Client: The target is an ImmA/IrrE family metallo-endopeptidase from Phycisphaerae, with this sequence: MAEMKNAYGVRIHRWRSSSSGCAWEVRDRRGVVSRLIEAPYPRGPMSCAIFLHEIGHHAIGFGRYRPRCLEEYHAWAWAIDAMRANGFNVTAAVQKRMADSLRYAVAKAQRRGLKRVPRELLPYLETPAAT

The starting binder is a nanobody: QLQLVESGGGLVQAGGSMRLSCAASGTIFTFGMGWHRQAPGKQRELVARIAIFKTTYDDSVKGRFTISRDNTKNTVYLQMNSLKVEDTAVYYCAAKEYGGPGGLDDFDYWGQGTQVTVSS

Computed backbone of the complex, before any changes:
């Protein structure tokens, strides 16, 4: 796991005790960019998935995908492949966490006026059958 | 588009050692990297793969070959020791973009190849 953060040029700002994270860039006065995350220490599939999802934002590049829900999709897609490439089990709980995150992201985008939902997010719209 | 250029191939005596290098035109830290080889009249085969920290080797090279990467130099290496005549092939560097279509062995970018010839 330490090799992963070094291999991606990403600095761990803080290890979190919760199953949550964030990723951001900092540009200093000289224009130098630092890549930072907060994430749980990867000990099992869920913490690994969340850790890799935050690395995934840096791996895909901030601003490459718009709107934000499409960025979330690609960060998750990257993380899932990275989990598998490193031999981690992508459990049902991880798949559910990914799906819940993407449902939240697309719903938020729509509330804020998104007119065209990216094709990749269509499976994460609310279904009409449930209620 | 990521471009990959292999170097370090050539003629070597059986039992010898050789190191291949693969220079990438851009940042490789987002990619799974691999070395493949193709002997005359045979299909291209995966030799070694490196994810973030996990490596995988074909059984025929396990214990003799080592894949490594230097993300600061955008370079991947294949150290080949105890070379055998059957290791004679063109060796290709390849890159897999995670999150894309296809499986983890469906590599997206390929180098031109470098010839390795092992003489008895």
């Amino acid at each position: 796991m330490a090799e992963m953060k070094n291999a991606y040029g990403v600095r761990i700002h803080r290890w979190r005790s919760s199953s949550s994270g964030c990723a951001w860039e900092v540009r200093d006065r000289r224009g130098v960019v630092s890549r930072l995350i907060e994430a749980p220490y990867p000990r099992g599939p869920m913490s690994c998935a969340i850790f890799l999802h935050e690395i995934g934002h840096h791996a895909i590049g901030f601003g490459r995908y718009r709107p934000r829900c499409l960025e979330e999709y690609h960060a998750w897609a990257w993380a899932i492949d990275a989990m598998r490439a490193n031999g981690f089990n992508v459990t049902a709980a991880v798949q559910k966490r990914m799906a819940d995150s993407l449902r939240y992201a697309v719903a938020k985008a729509q509330r804020r006026g998104l007119k065209r939902v990216p094709r990749e997010l269509l499976p994460y719209l609310e279904t009409p059958a449930a209620t | 588009q990521l471009q990959l250029v292999e170097s370090g191939g050539g003629l070597v005596q059986a039992g010898g050692s050789m190191r291949l290098s693969c220079a990438a035109s851009g940042t490789i830290f987002t990619f799974g990297m691999g070395w493949h080889r193709q002997a005359p009249g045979k299909q291209r085969e995966l030799v070694a793969r490196i994810a973030i920290f996990k490596t995988t080797y074909d059984d025929s090279v396990k214990g003799r070959f080592t894949i490594s990467r230097d993300n600061t130099k955008n370079t991947v290496y294949l150290q080949m020791n105890s070379l055998k005549v059957e290791d004679t092939a063109v060796y290709y560097c390849a890159a897999k973009e995670y999150g894309g279509p296809g499986g983890l062995d469906d590599f997206d970018y390929w180098g031109q190849g470098t010839q390795v010839t092992v003489s008895s």

How does it sit on the target?

Consultant: All structures and outcomes here are computational predictions, not measurements. Numbering runs sequentially along each chain, without an antibody scheme.

The nanobody covers a mostly helical site. In CDR1, Phe29 rests on target Tyr8 and Thr30 on target Ala59. In CDR2, Ile52 and Phe53 meet a hydrophobic patch that includes target Met4, Trp78 and Phe88, while the loop's backbone hydrogen-bonds to target Asn86. CDR3 lays Tyr98 and Leu104 along the helix bearing target Asp81 and Ala85, and its Glu97 pairs with target Arg64.

Client: What happens with methionine in place of the binder's Tyr98?

Consultant: This mutant scores far below the starting design, our baseline until something outscores it. Tyr98 lies against target Trp78, Asp81, Ala82 and Ala85, whereas with methionine the nanobody has no reliable placement. A flexible chain probably cannot cover that helical face as a broad ring does.

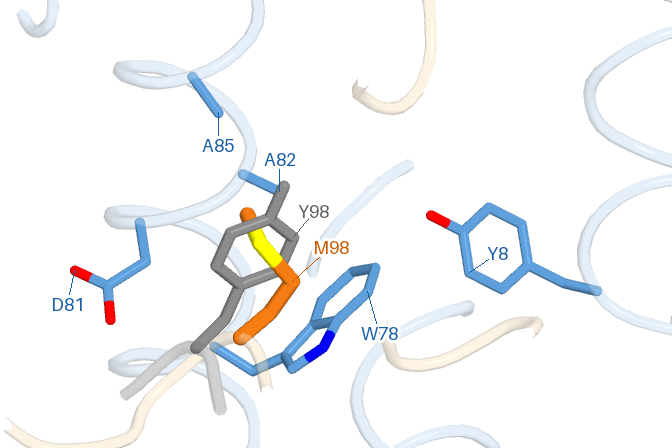
Methionine (orange) in place of Tyr98 (gray), with target Trp78, Asp81, Ala82 and Ala85 in blue. Here and below, any dashes link polar atoms that lie close in one sampled model; the discussion ignores those that don't recur across predictions.

Client: And isoleucine in place of Phe53, in CDR2?

Consultant: The predicted effect is negative. The backbone hydrogen bond to target Asn86 survives, but packing against target Met1, Met4, Asn86 and Phe88 gives way to contact with Glu3. The ring seems better matched to those methionine and aromatic neighbours.

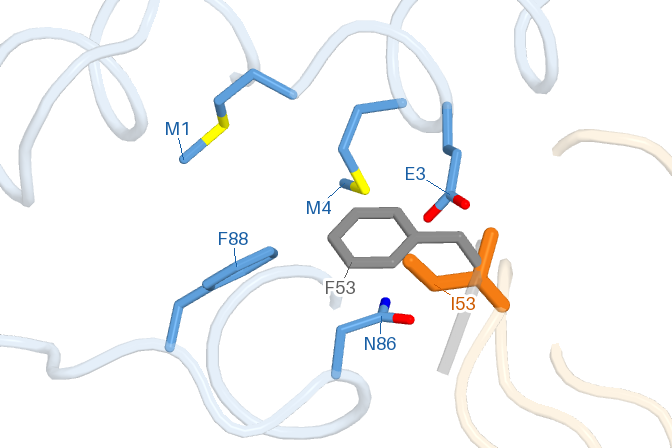
Isoleucine in place of Phe53, with target Met1, Glu3, Met4, Asn86 and Phe88.

Client: What about valine in place of both Phe29 and Ile52?

Consultant: The pair is predicted to be strongly deleterious. Val29 keeps the contacts with target Tyr8. Val52 still meets target Met4, Tyr8 and Trp78 and adds the target's Leu52, but loses its backbone hydrogen bond to Asn86. Smaller side chains may fill the site less well, though neither substitution can be blamed alone.

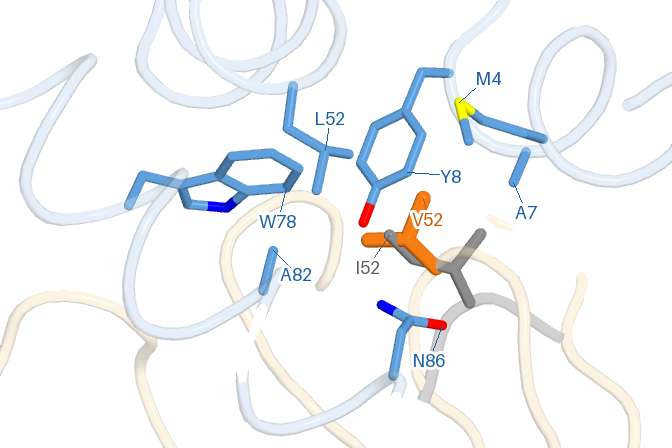
Valine in place of Ile52, with target Met4, Tyr8, Leu52, Trp78 and Asn86.

Client: How does proline in place of Tyr98 fare?

Consultant: It scores far below the baseline. No dependable binding arrangement emerges. Proline removes the aromatic surface that met target Trp78 and its helix, and also constrains the CDR3 backbone; either could matter.

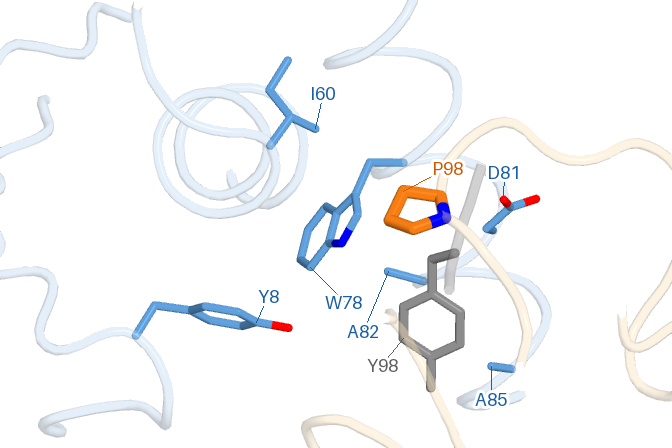
Proline in place of Tyr98, with target Trp78, Asp81, Ala82 and Ala85.

Client: Next door, what does leucine in place of Gly99 do?

Consultant: Its predicted effect is strongly negative. Gly99 hydrogen-bonds through its backbone to target Asp81, and with leucine the whole docking becomes uncertain. Having no side chain may let glycine approach the helix closely, or bend the loop in a way leucine resists.

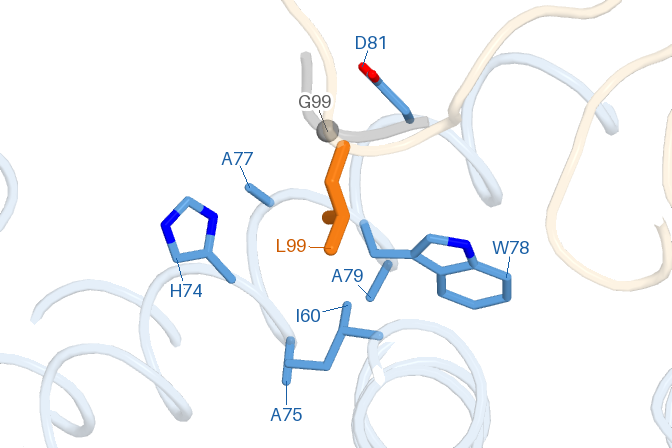
Leucine in place of Gly99, overlaid on the baseline pose, with target Ala77, Trp78 and Asp81.

Client: Suppose CDR3 has lysine in place of Glu97 and valine in place of Tyr98?

Consultant: That mutant scores far below the baseline and cannot be placed with confidence. Lysine puts a positive charge where glutamate formed a salt bridge with target Arg64, and valine removes the ring from the helix. Both are plausible costs, but their shares cannot be separated.

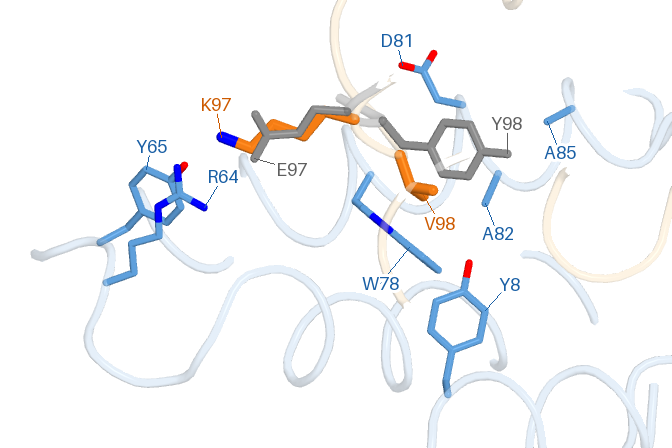
Lysine in place of Glu97 and valine in place of Tyr98, overlaid on the baseline pose, with target Arg64, Trp78 and Asp81.

Client: What about tryptophan in place of Ile52?

Consultant: It is predicted to be neutral, so the baseline stays. Tryptophan keeps isoleucine's contacts, reaches target Ile55 and adds a hydrogen bond to target Tyr8. There is apparently room for bulk here, but extra contacts need not make a better design.

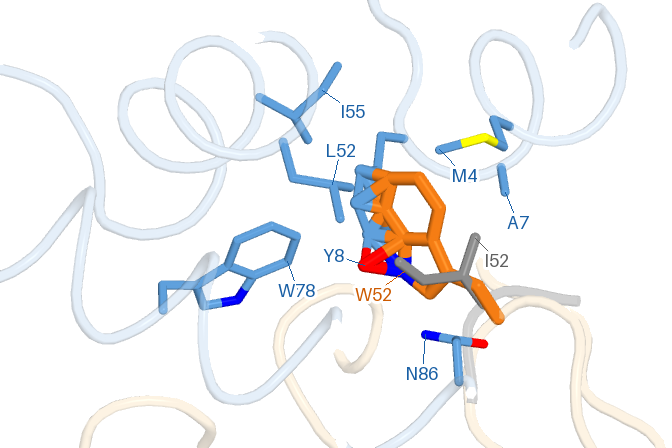
Tryptophan in place of Ile52, with target Met4, Tyr8, Ile55 and Trp78.

Client: And tryptophan in place of Phe29, with valine in place of Thr30?

Consultant: This mutant scores above the baseline, and both substitutions carry forward. Trp29 lacks phenylalanine's backbone hydrogen bond to target Tyr8, but extends its packing from Tyr8 to target Ile55, His58 and Ala59. Val30 repeats threonine's contacts. The larger ring's reach is an attractive explanation, although this pair alone cannot establish it.

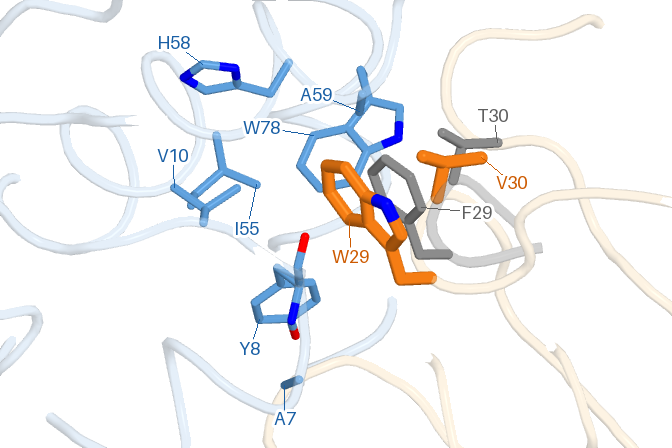
Tryptophan in place of Phe29 and valine in place of Thr30, with target Tyr8, Ile55, His58 and Ala59.

Client: On that new baseline, what does glycine in place of Tyr98 do?

Consultant: It is predicted to be highly deleterious. No side chain remains to cover target Trp78, Asp81, Ala82 and Ala85, and the model finds no convincing complex. The altered CDR1 evidently cannot compensate.

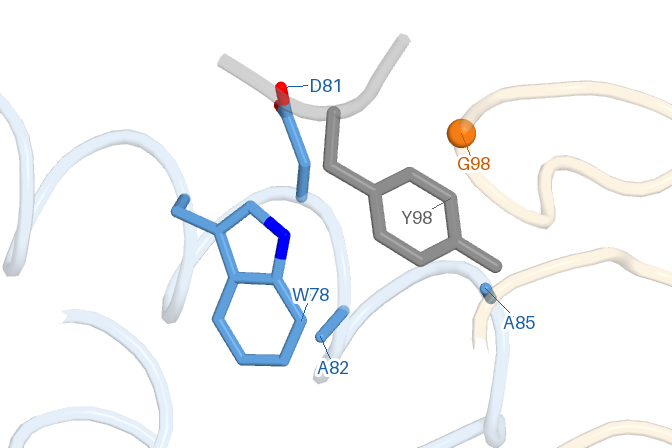
Glycine in place of Tyr98, with target Trp78, Asp81, Ala82 and Ala85.

Client: What if phenylalanine goes back in place of Trp29?

Consultant: The predicted effect is strongly negative. Without the ring spanning target Tyr8, Ile55, His58 and Ala59, the nanobody's position is unresolved. That supports a role for tryptophan, though the contacts don't explain why phenylalanine gave a defined pose beside Thr30 and gives none beside Val30.

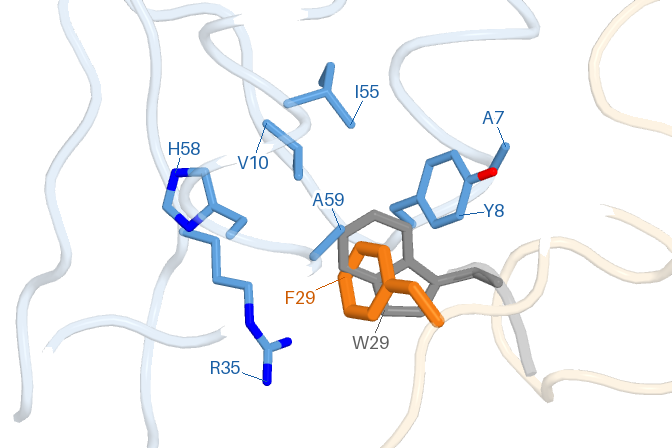
Phenylalanine in place of Trp29, with target Tyr8, Ile55, His58 and Ala59.

Client: And threonine back in place of Val30?

Consultant: It scores about level with the baseline, which keeps valine. These similarly shaped residues both touch target Ala59 and make a backbone hydrogen bond to target Trp78. Since the hydroxyl makes little difference, the earlier pair's gain appears to come from Trp29.

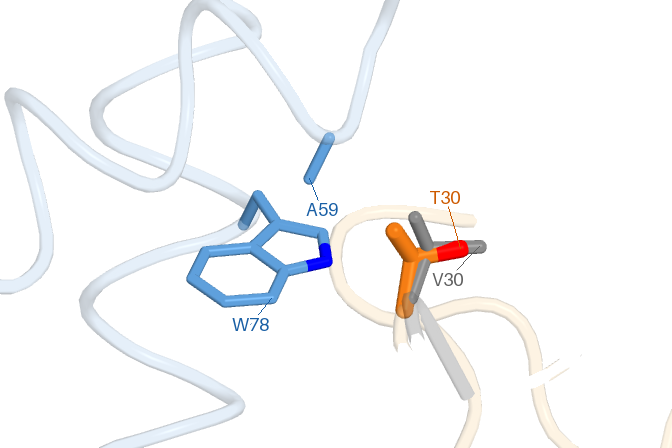
Threonine in place of Val30, with target Ala59 and Trp78.

Client: How about valine in place of Phe53?

Consultant: That substitution is predicted to be deleterious. Valine touches target Glu3 and Met4 and retains the backbone bond to Asn86, but no longer packs against Asn86 or Phe88. As with isoleucine, being hydrophobic seems insufficient without the ring's shape and reach.

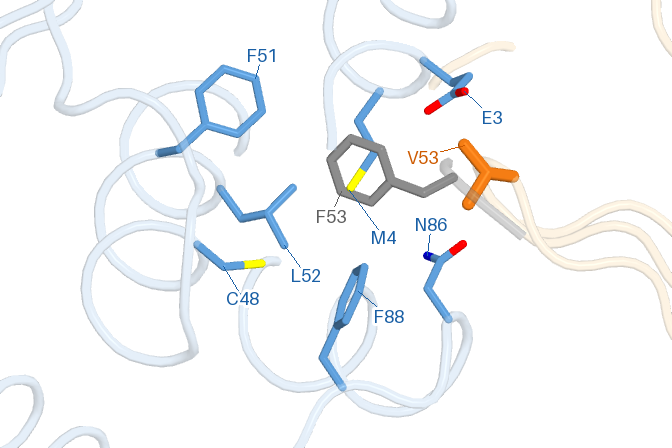
Valine in place of Phe53, with target Glu3, Met4, Asn86 and Phe88.

Client: What does lysine in place of Tyr98 give?

Consultant: A mutant that scores far below the baseline. One might expect lysine to pair with target Asp81, but no trustworthy pose results. Together with methionine, proline and glycine, it suggests that this spot needs tyrosine's flat packing surface.

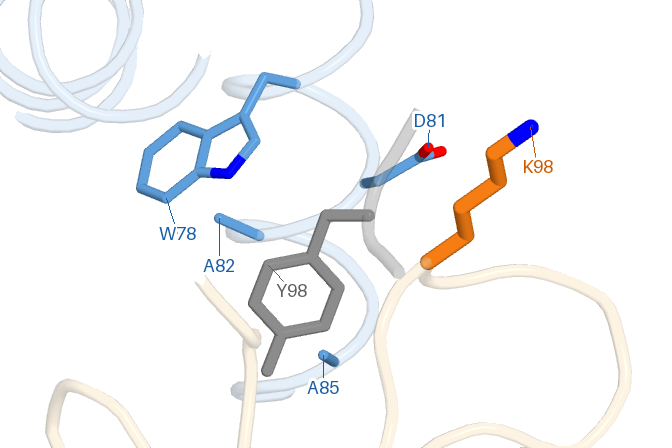
Lysine in place of Tyr98, with target Trp78, Asp81, Ala82 and Ala85.

Client: And histidine in place of Gly99?

Consultant: The predicted effect is negative. Histidine finds contacts with target Ile60, Tyr65 and Trp78, but the backbone hydrogen bond to target Asp81 disappears. Considering leucine too, a bulky side chain here probably disturbs how the loop meets the helix.

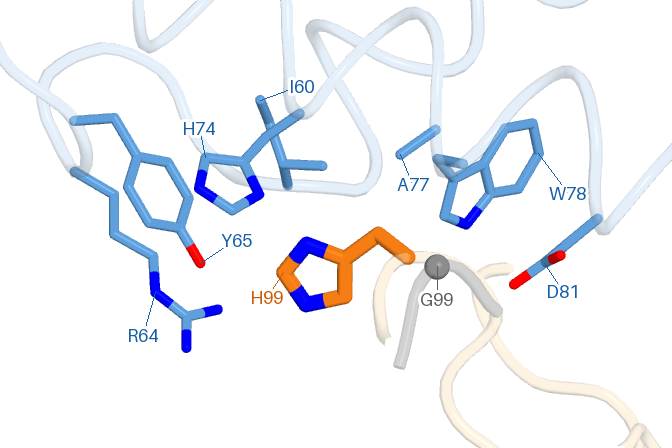
Histidine in place of Gly99, with target Ile60, Tyr65, Trp78 and Asp81.

Client: In CDR2, what about phenylalanine in place of Lys54?

Consultant: It is predicted to be strongly deleterious. Both residues lie against target Asn86 and hydrogen-bond to it through the backbone, so the contacts leave this drop unexplained.

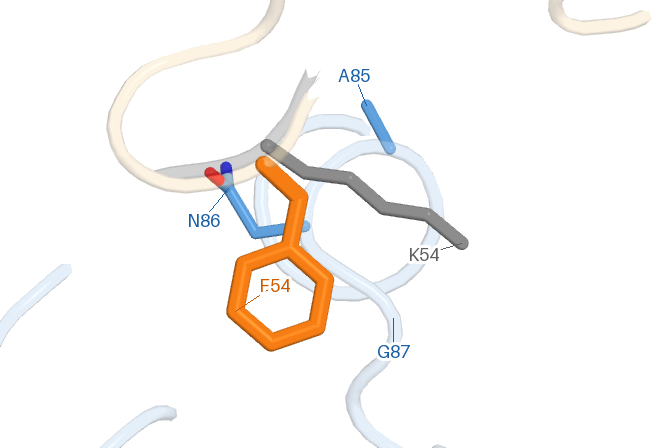
Phenylalanine in place of Lys54, with target Ala85, Asn86 and Gly87.

Client: What happens with leucine in place of Ile52?

Consultant: It is predicted to be beneficial and joins the baseline. Leucine gives up target Met4, but keeps the packing against Tyr8 and Trp78 and the backbone bonds to Tyr8 and Asn86 seen in the preceding baseline. Elsewhere, binder Trp29 now reaches target Trp78, and framework Arg69 hydrogen-bonds to target Tyr8. Moving the side chain's branch point outward may let its neighbours settle more snugly.

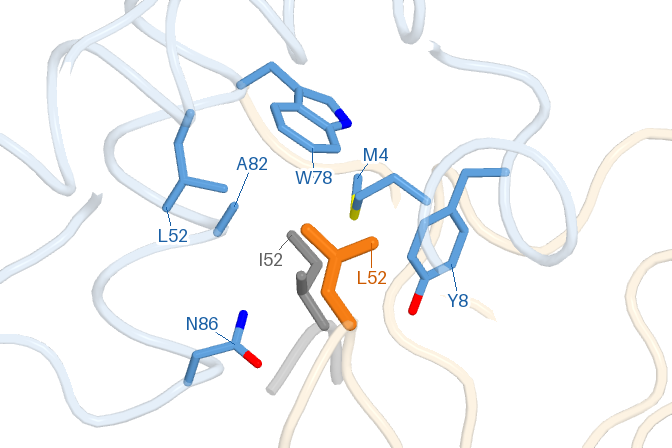
Leucine in place of Ile52, with target Met4, Tyr8, Trp78 and Asn86.

Client: And threonine in place of Val30, together with proline in place of Leu104?

Consultant: Together they score far below the new baseline. Thr30 keeps valine's contacts, whereas Pro104 makes no lasting contact where leucine covered target Asp81, Arg84 and Ala85. Binder Trp29 trades target Val10 for His58, and both it and binder Arg69 lose hydrogen bonds to target Tyr8. Threonine was neutral earlier, making proline the likelier cause, but no mutant isolates it.

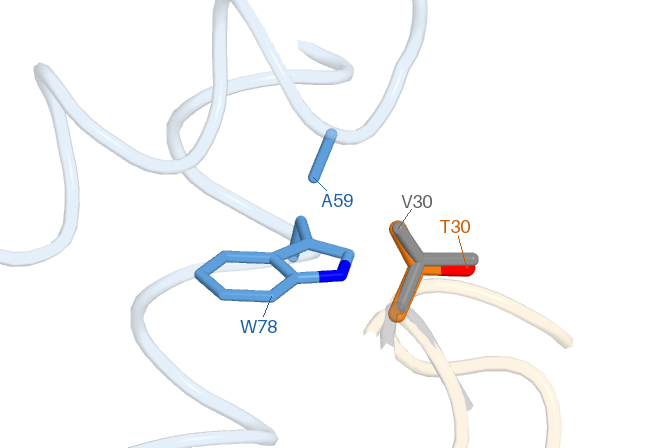
Threonine in place of Val30, with target Ala59 and Trp78.

Client: What about alanine in place of Trp29?

Consultant: The predicted effect is negative, and large. In this baseline, tryptophan hydrogen-bonds to the backbone of target Tyr8 and lies against Tyr8, Val10, Ile55, Ala59 and Trp78. Alanine retains only the Tyr8 packing, and binder Leu52 and Arg69 also lose their hydrogen bonds to that tyrosine. The big ring seems to brace the surrounding interface.

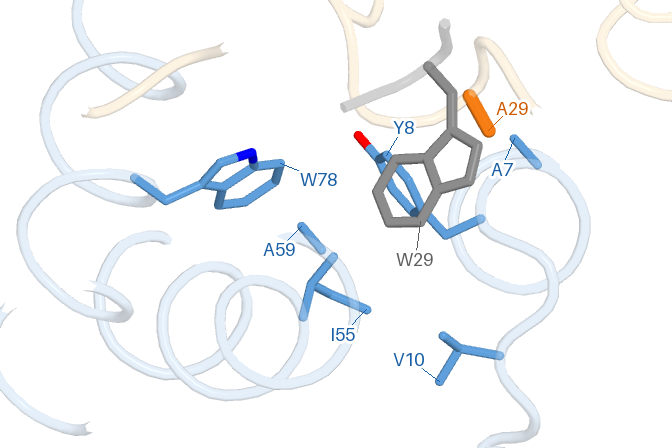
Alanine in place of Trp29, with target Tyr8, Val10, Ile55, Ala59 and Trp78.

Client: Which design comes out best overall?

Consultant: The one with tryptophan in place of Phe29, valine in place of Thr30 and leucine in place of Ile52. It scores far above the start, and its interface is predicted with confidence.

Its sequence is: QLQLVESGGGLVQAGGSMRLSCAASGTIWVFGMGWHRQAPGKQRELVARIALFKTTYDDSVKGRFTISRDNTKNTVYLQMNSLKVEDTAVYYCAAKEYGGPGGLDDFDYWGQGTQVTVSS

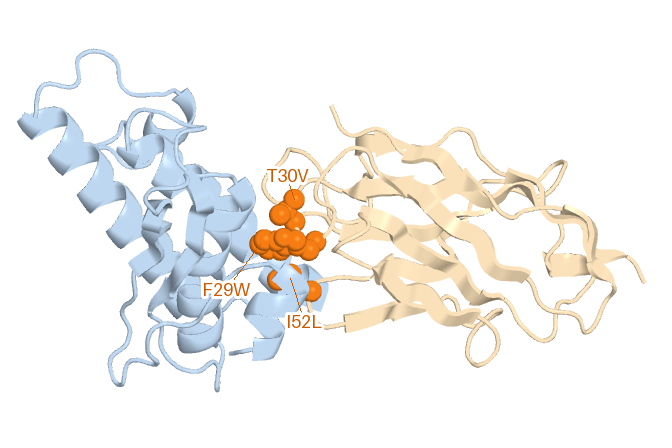
The final complex, with the target pale blue, the binder pale orange and the substituted side chains of Trp29, Val30 and Leu52 as orange spheres.

Client: So what does this target want from a binder?

Consultant: The predictions favor an aromatic anchor in each binder loop: tryptophan at 29, spanning target Tyr8, Ile55 and Trp78; phenylalanine at 53, against target Met4 and Phe88; and tyrosine at 98, along the target helix from Trp78 to Ala85. Binder position 52 suits a hydrophobic residue, with leucine ahead of isoleucine and no gain from tryptophan, while 30 accepts valine or threonine beside Trp29.

They also favor preserving the backbone hydrogen bonds from CDR2 to target Asn86 and from Gly99 to target Asp81, and retaining binder Lys54. Keeping binder Glu97 and Leu104 looks prudent, though that evidence comes only from paired substitutions. The changes to avoid are shrinking the aromatic anchors or making them aliphatic, adding bulk at 99, and putting phenylalanine at 54.